Design review of a minibinder against a DUF6265 protein

The surface this binder covers on the DUF6265 domain-containing protein from Asticcacaulis is a stretch of beta strands and their adjoining loops. It presents methionine, valine, phenylalanine and isoleucine side chains, along with arginines on the strands and aspartates in the loops.

Target sequence: MEFKSIAVAAVLTLLTAPAHAGSVTELTWLTGCWVQKAMGVTLEETWLAPSGGALLGVGRTVRDADNALRNYEFMKIDSPDGVLTFTADPSGQEGASFPVKTQTADEIVFEQSGHDFPQRVVYRKGTNGLHAHIEGVIDGQTKTINFDYERCQP

Starting binder sequence: SRKELRRLFYLIVIALMKIAENPDAMAIAADNLEAFIKELKKYPDLEQAEMLVDYVEYVLENIPDKSSPAYKRLKRALEELKKMVAEAQ

Here is the predicted structure of the unmutated complex.
Amino acid sequence: MEFKSIAVAAVLTLLTAPAHAGSVTELTWLTGCWVQKAMGVTLEETWLAPSGGALLGVGRTVRDADNALRNYEFMKIDSPDGVLTFTADPSGQEGASFPVKTQTADEIVFEQSGHDFPQRVVYRKGTNGLHAHIEGVIDGQTKTINFDYERCQP
Amino acid sequence: SRKELRRLFYLIVIALMKIAENPDAMAIAADNLEAFIKELKKYPDLEQAEMLVDYVEYVLENIPDKSSPAYKRLKRALEELKKMVAEAQ
Repeated sequence: MEFKSIAVAAVLTLLTAPAHAGSVTELTWLTGCWVQKAMGVTLEETWLAPSGGALLGVGRTVRDADNALRNYEFMKIDSPDGVLTFTADPSGQEGASFPVKTQTADEIVFEQSGHDFPQRVVYRKGTNGLHAHIEGVIDGQTKTINFDYERCQP
Repeated sequence: SRKELRRLFYLIVIALMKIAENPDAMAIAADNLEAFIKELKKYPDLEQAEMLVDYVEYVLENIPDKSSPAYKRLKRALEELKKMVAEAQ
């Protein structure tokens, strides 16, 4: 009895995975409460620790003069198909999703080039705070809005 | 369109943030707020309008020179926006 066939030709098509795959546990530095005062309002972002494969967040803007809530939005960072993705879901509007473009130990850049503005959402941890910005192209020029957050006071 | 409202909203905020260091920023804010008001009449958005009232009012209150033509334009546009917000409520 002789076997003349070697069935080693089961070739899996090599699919190139996205170069940048990640886990939400890499973003624990974003967790907690962050605040900035600017232009007569208090801006706040609060992020829950990673659980269920996601960070859940809420942003709000409060007018300082009378403590009026002016705006809020819900946010999520999860990893569909292994790609870290920021989703913003402002009250009463459809959300937008921004897959990760670049990530280091201290910074994450989310980008959706098809969005009108912003096209990028950036978080960067600092020594004692959190830098965030949104940016995009308006009328052929890159525009940026910066947020320099510090930890909320207990 | 609502896209145009959002574009103008961000351009106004950016201009307001640069008022101290850019002598053209107040005029830019006024131009875009006037355009925002026209667009708001077609596509109401009370939330964005209220936020712009807050931001513009704060900036104008804290600016040292209240006599410039750009200041007066932005103030006039603010008063129109405030009226629209009050009527919408």

The binder has 89 residues and meets the target through helices 1 and 3. All structures and binding outcomes here are computed predictions, with nothing measured in the laboratory. Each variant is built from and compared with the template, meaning the best design so far, and swaps always refer to binder positions.

Y10M replaces a helix 1 tyrosine that rests against the target's Phe117 and Ile145. The swap is predicted to weaken binding and is dropped. Met10 still reaches Phe117 but loses Ile145, and on helix 3 the binder's Glu47 and Glu50 lose their packing against target Asn71 and Arg70. The broad ring probably bridges this hydrophobic patch better than a slender methionine does.

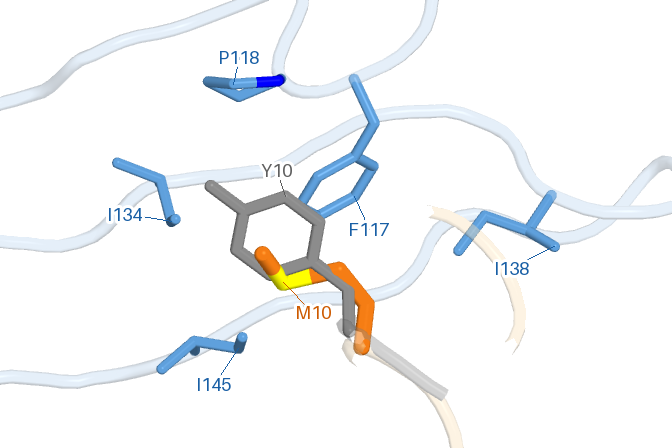
Y10M near target Phe117, Ile138 and Ile145, with the old side chain in gray, the new one in orange and target residues in blue. In every panel, a dashed line is a polar contact in that particular model; only those that persist from model to model count as bonds in the text.

R7Y+Y10M+Y58L combines that swap with changes at the binder's Arg7, which lies against target Ile138 and forms a salt bridge with Asp139, and Tyr58, which covers target Met39 and Gly40. This variant is predicted to bind far more weakly, so the template stays. Its placement on the target is too uncertain to read contacts from. Losing a charge pair and two aromatic rings together is a plausible cause, though their shares cannot be separated.

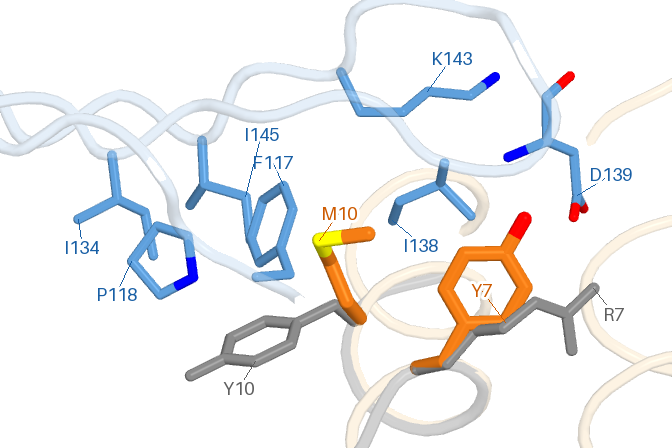
Y10M and R7Y, with the variant laid onto the template's pose, near target Phe117, Ile138, Asp139 and Ile145.

I14Y puts a ring where the binder's isoleucine touches target Lys143 and Ile145. Predicted binding is about the same, and Ile14 stays. The tyrosine keeps Lys143 and trades Ile145 for Thr144, while the binder's Lys3 loses its salt bridge to target Asp116 and its Glu50 parts from target Arg70. There seems to be room here for a larger side chain, with no net benefit.

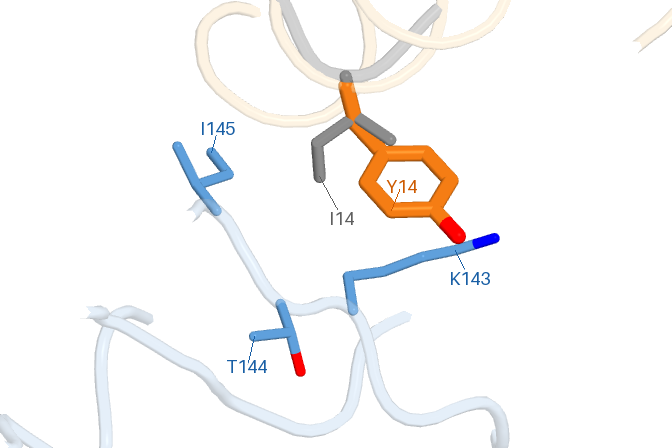
I14Y beside target Lys143, Thr144 and Ile145.

R7K+D45N+Y55W alters three parts of the binder: Arg7, next to target Ile138 and Asp139; Asp45, a loop residue with no lasting target contact; and Tyr55, on helix 3 against target Met39 and Val41. The combination is predicted to strengthen binding and becomes the template. Lys7 and Trp55 keep their predecessors' partners, while Asn45 gains a hydrogen bond to the backbone of target Gly92. The salt bridge from binder Lys3 to target Asp116 is lost. The new hydrogen bond may explain the gain, but this variant alone cannot assign credit.

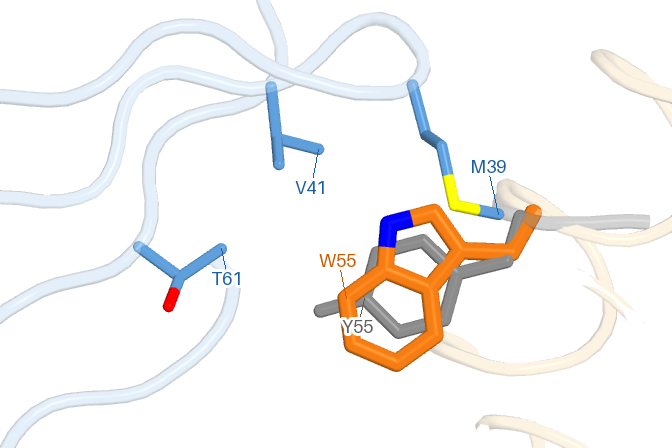
Y55W beside target Met39, Val41 and Thr61.

Y10W+M51N+D54E changes the binder's Tyr10, on target Phe117 and Ile145, its Met51, on target Asn71, and its Asp54, which forms salt bridges with target Arg63 and Arg70. Binding is predicted to weaken greatly, and none of the swaps is kept. The binder shifts on the target: Trp10 now meets Ile134, Asn51 has no stable partner, and Glu54 pairs only with Arg70. The hydrogen bonds from binder Asn45 and Glu47 also disappear. Added bulk at position 10 or added reach at 54 may disturb the fit, as may the loss of methionine packing.

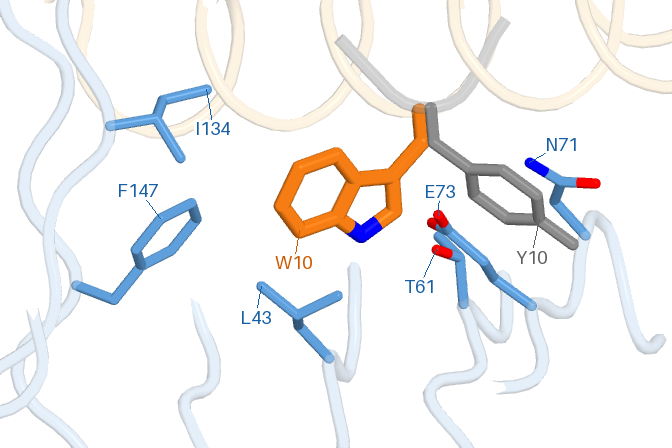
Y10W, with the old binder laid onto the new pose, among target residues including Leu43, Ile134 and Phe147.

Y58W enlarges the helix 3 ring that lies over target Met39 and Gly40. Predicted binding barely moves, and the template keeps Tyr58. Tryptophan covers the same residues, suggesting that tyrosine already supplies the flat surface this loop can use.

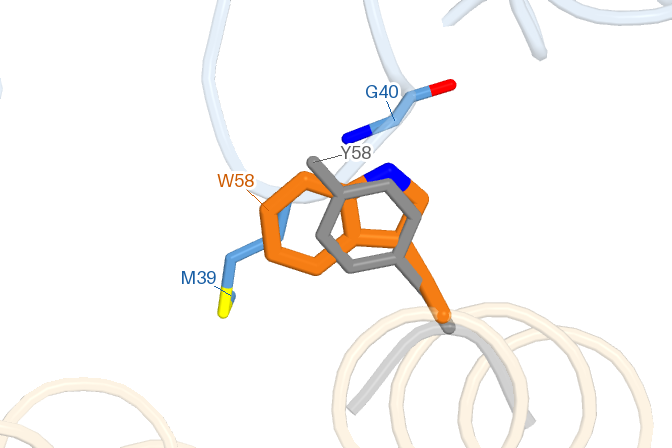
Y58W over target Met39 and Gly40.

N45D restores the starting aspartate where the binder's asparagine hydrogen bonds to the backbone of target Gly92. The variant is predicted to bind more weakly, so Asn45 stays. Aspartate makes no persistent contact, perhaps because its carboxylate cannot donate a hydrogen bond as an amide can. This single reversal supports a role for Asn45 in the earlier gain.

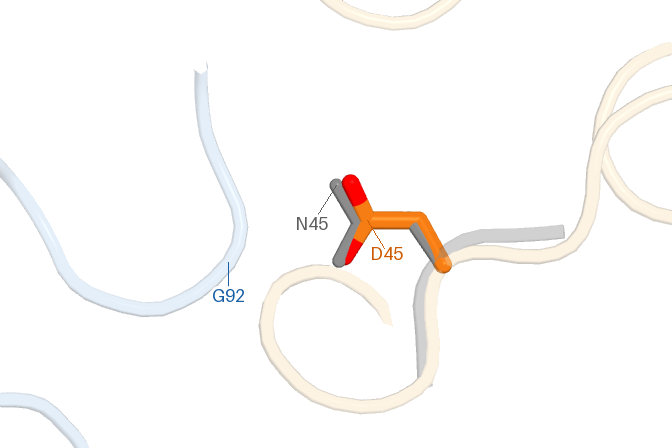
N45D near target Gly92.

E47Q removes the charge from a helix 3 glutamate that touches and hydrogen bonds to target Asn71 and Ser91. The swap is predicted to leave binding about unchanged and is not adopted. Gln47 keeps Ser91, gives up Asn71 and bonds to the backbone of target Gly92. One polar contact appears to substitute for another, with little need for the charge.

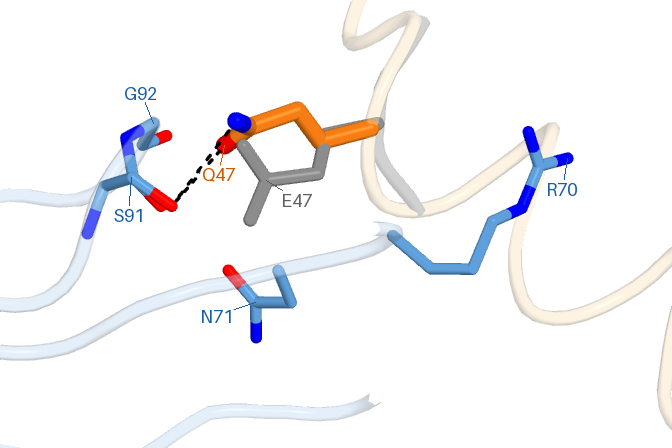
E47Q among target Arg70, Asn71, Ser91 and Gly92.

I63A trims a binder loop residue that has no regular contact with the target. The prediction is for similar binding, and Ile63 remains. Alanine finds no partner either, as expected for a position outside the interface.

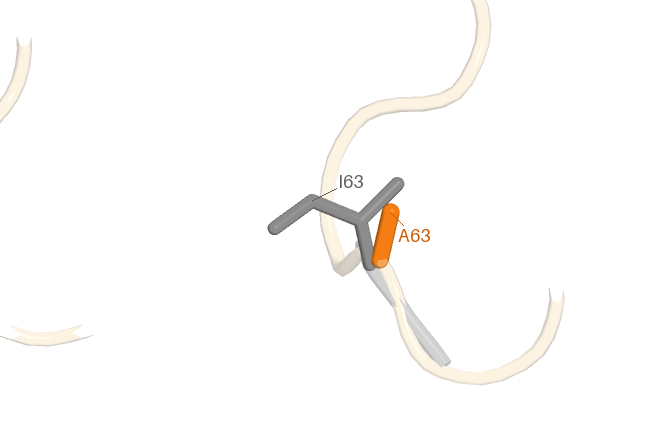
I63A, with no target residue close enough to be drawn.

W55L puts a smaller, aliphatic side chain where the binder's tryptophan leans on target Met39 and Val41. This variant is predicted to bind more tightly and becomes the template. Leu55 retains both partners. Nearby, binder Met51 moves from target Asn71 to Thr61, and binder Glu47 loses its hydrogen bond to Asn71. Leucine may let helix 3 settle more comfortably against the strands, although the partners of position 55 alone do not explain the gain.

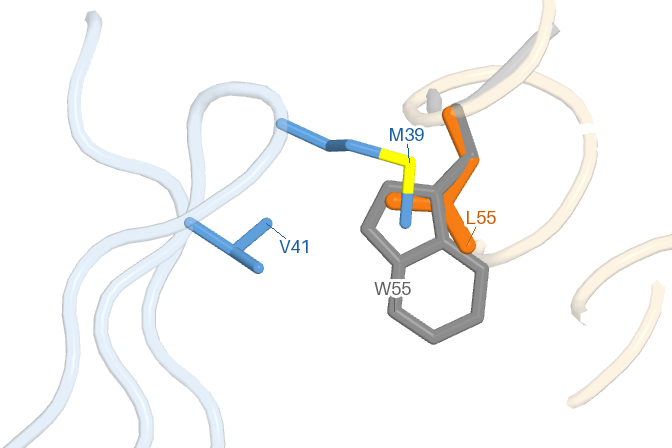
W55L against target Met39 and Val41.

D54K reverses the charge of the binder aspartate paired with target Arg63 and Arg70. It is predicted to weaken binding severely and is discarded. No reliable bound arrangement emerges. The likely reason is electrostatic, since lysine removes the salt bridges and brings a positive charge up to the arginines.

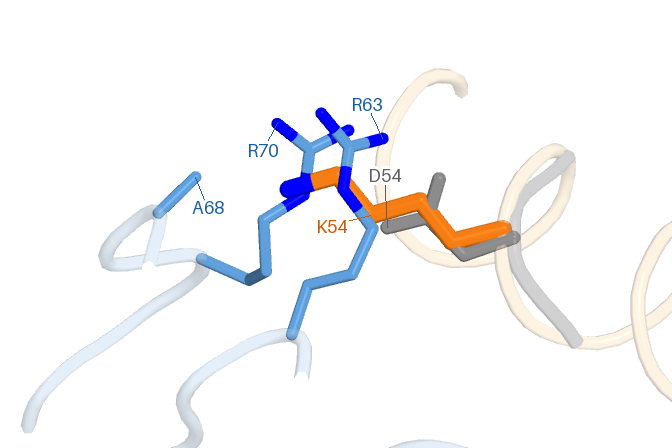
D54K, with the variant laid onto the template's pose, near target Arg63, Ala68 and Arg70.

M17P+I28E+Y58W changes the binder's Met17, which touches target Met39 and Ile145 from helix 1, its Ile28, on helix 2 and outside the interface, and its Tyr58, over target Met39 and Gly40. Predicted binding is roughly level with the template, which stays. Pro17 keeps only Met39, Glu28 has no steady partner, and Trp58 covers the same loop. Binder Arg6 gains a hydrogen bond to the backbone of target Phe117, and binder Val59 reaches Met39. These additions may offset the lost contact and proline's usual cost in a helix.

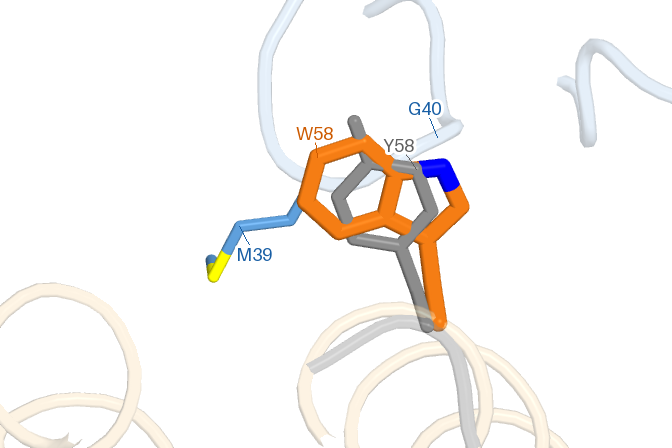
Y58W, as part of M17P+I28E+Y58W, beside target Met39 and Gly40.

Y58W alone, now on the template carrying Leu55, again replaces the tyrosine over target Met39 and Gly40. Predicted binding is essentially unchanged, and Tyr58 is retained. The contacts are also the same, so the two rings look interchangeable with either tryptophan or leucine at position 55.

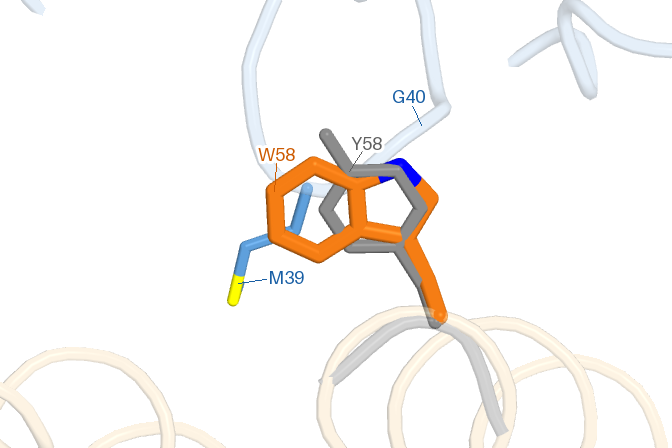
Y58W next to target Met39 and Gly40.

R6K+K7I+D54N involves three charged binder residues: Arg6 pairs with target Asp116, Lys7 with target Asp139 while lying along Ile138, and Asp54 with target Arg63 and Arg70. The variant is predicted to bind much more weakly and is set aside. It cannot be placed on the target with any certainty. Neutralizing positions 7 and 54 probably removes charge pairing from both contact helices, but no individual swap is isolated.

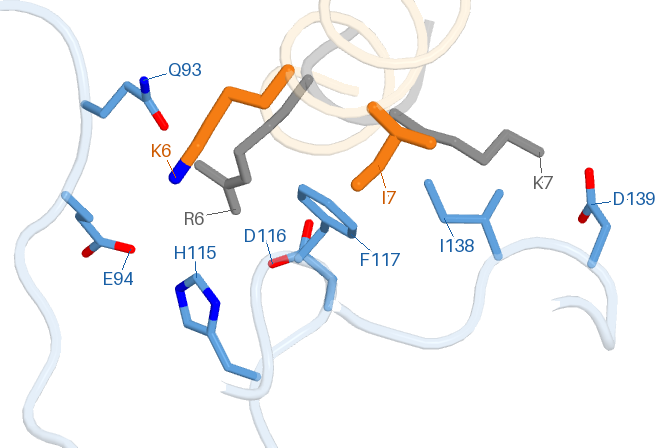
K7I and R6K, with the variant laid onto the template's pose, near target Asp116, Phe117, Ile138 and Asp139.

M17Q+N45D+L55Y replaces the binder's Met17, on target Met39 and Ile145, its Asn45, which now only grazes target Gly92, and its Leu55, on target Met39 and Val41. Together the swaps are predicted to weaken binding, and the template holds. Gln17 exchanges hydrophobic packing for a hydrogen bond to the backbone of target Asn146, Asp45 has no lasting contact, and Tyr55 keeps the leucine's partners. Among other adjustments, binder Lys3 takes over from Arg6 in the salt bridge to target Asp116. The reversions at 45 and 55 could account for the decline, leaving the effect of Gln17 unresolved.

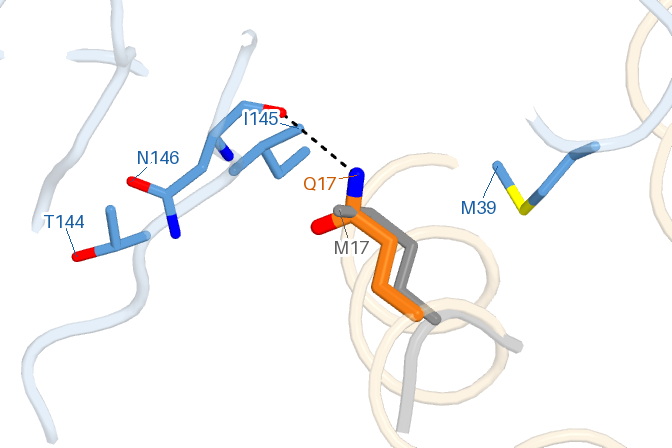
M17Q near target Met39, Thr144, Ile145 and Asn146.

I37V+E47Q+D54P changes the binder's Ile37, a helix 2 residue without a target partner, its Glu47, against target Asn71 and Ser91, and its Asp54, paired with target Arg63 and Arg70. Weaker binding is predicted, and the swaps are not carried forward. Val37 remains out of contact and Gln47 only brushes the target. Pro54 touches Arg63 but cannot form salt bridges, which is the likeliest cost. Binder Glu57 pairs with Arg63 instead, possibly explaining why the decline is milder than in the other variants that replace Asp54.

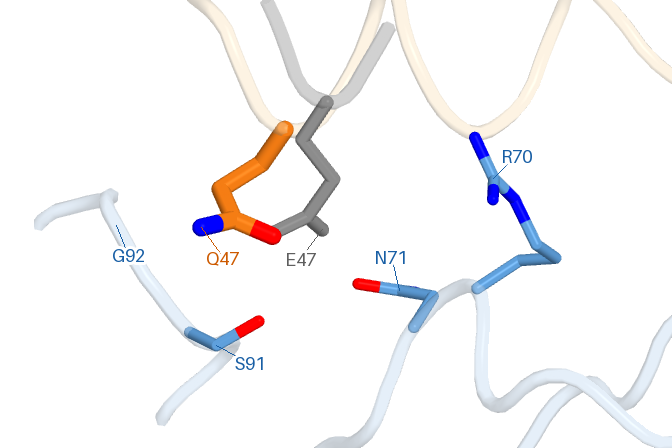
E47Q, as part of I37V+E47Q+D54P, near target Arg70, Asn71, Ser91 and Gly92.

N45D alone is applied to the Leu55 template, in which the binder's asparagine makes only glancing contact with target Gly92. The swap is predicted to weaken binding, so Asn45 stays. Asp45 has no stable partner, although binder Glu47 regains its hydrogen bond to target Asn71 and binder Val59 meets target Met39. These contacts do not explain the loss well; a negative charge may simply be unfavorable beside this target loop.

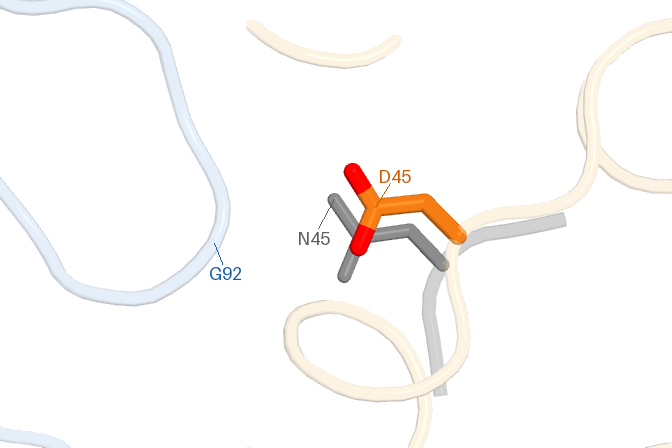
N45D beside target Gly92.

E47Q on the same template replaces a glutamate that lies against target Asn71 and Ser91 and hydrogen bonds to the serine. Binding is predicted to stay about the same, and Glu47 is kept. Gln47 touches and hydrogen bonds to both residues, and also bonds to the Ser91 backbone. The extra bonds may bring little because polar groups must give up bonds with water to form them.

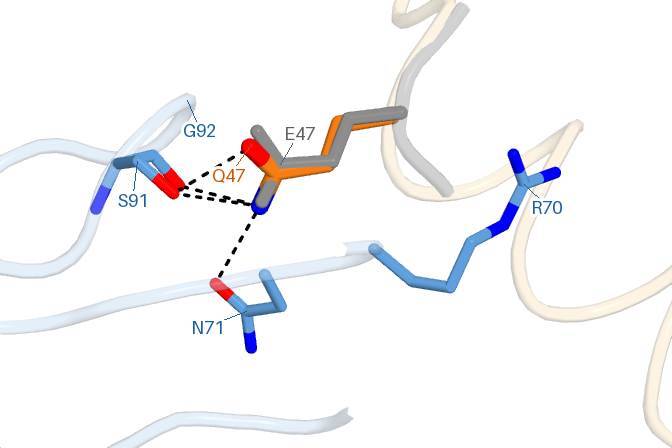
E47Q beside target Arg70, Asn71, Ser91 and Gly92.

The best design overall is the template produced by W55L, which differs from the start by R7K+D45N+Y55L. It is predicted to bind far more tightly than the starting binder, and its interface is modelled with confidence.

Final binder sequence: SRKELRKLFYLIVIALMKIAENPDAMAIAADNLEAFIKELKKYPNLEQAEMLVDLVEYVLENIPDKSSPAYKRLKRALEELKKMVAEAQ

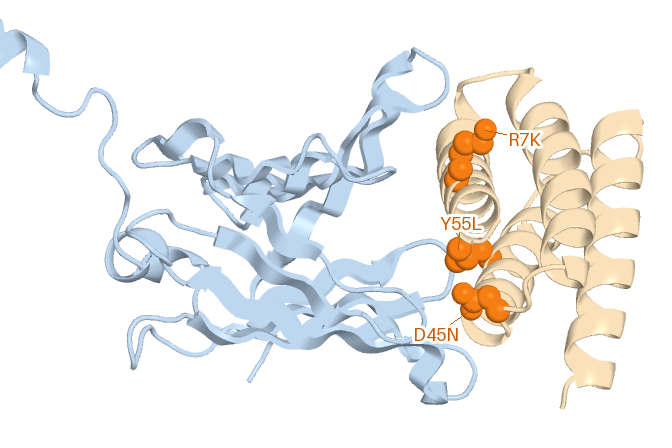
The whole final complex, with the target in pale blue, the binder in pale orange and the side chains that differ from the start as orange spheres.

The predictions favor a binder that combines hydrophobic packing with charges complementary to the target's. On helix 1, that means basic residues at positions 6 and 7 facing target Asp116 and Asp139, although neither position is tested alone. Tyrosine is favored over methionine at 10, where it spans target Phe117 and Ile145. The binder's Leu11, Ile14 and Met17 extend the nonpolar face across target Ile138, Lys143, Ile145 and Met39, and position 14 also accepts tyrosine.

On helix 3, the predictions favor aspartate at 54 against target Arg63 and Arg70, leucine over tryptophan at 55 against target Met39 and Val41, and either tyrosine or tryptophan at 58 over target Met39 and Gly40. Binder Met51 adds packing against target Thr61 and Arg70, while position 47 can be glutamate or glutamine. In the binder's loop, neutral asparagine at 45 is consistently preferred to aspartate near target Gly92. The clearest things to avoid are a positive charge at 54, aspartate at 45 and methionine at 10, along with combinations that strip salt bridges from both helices at once.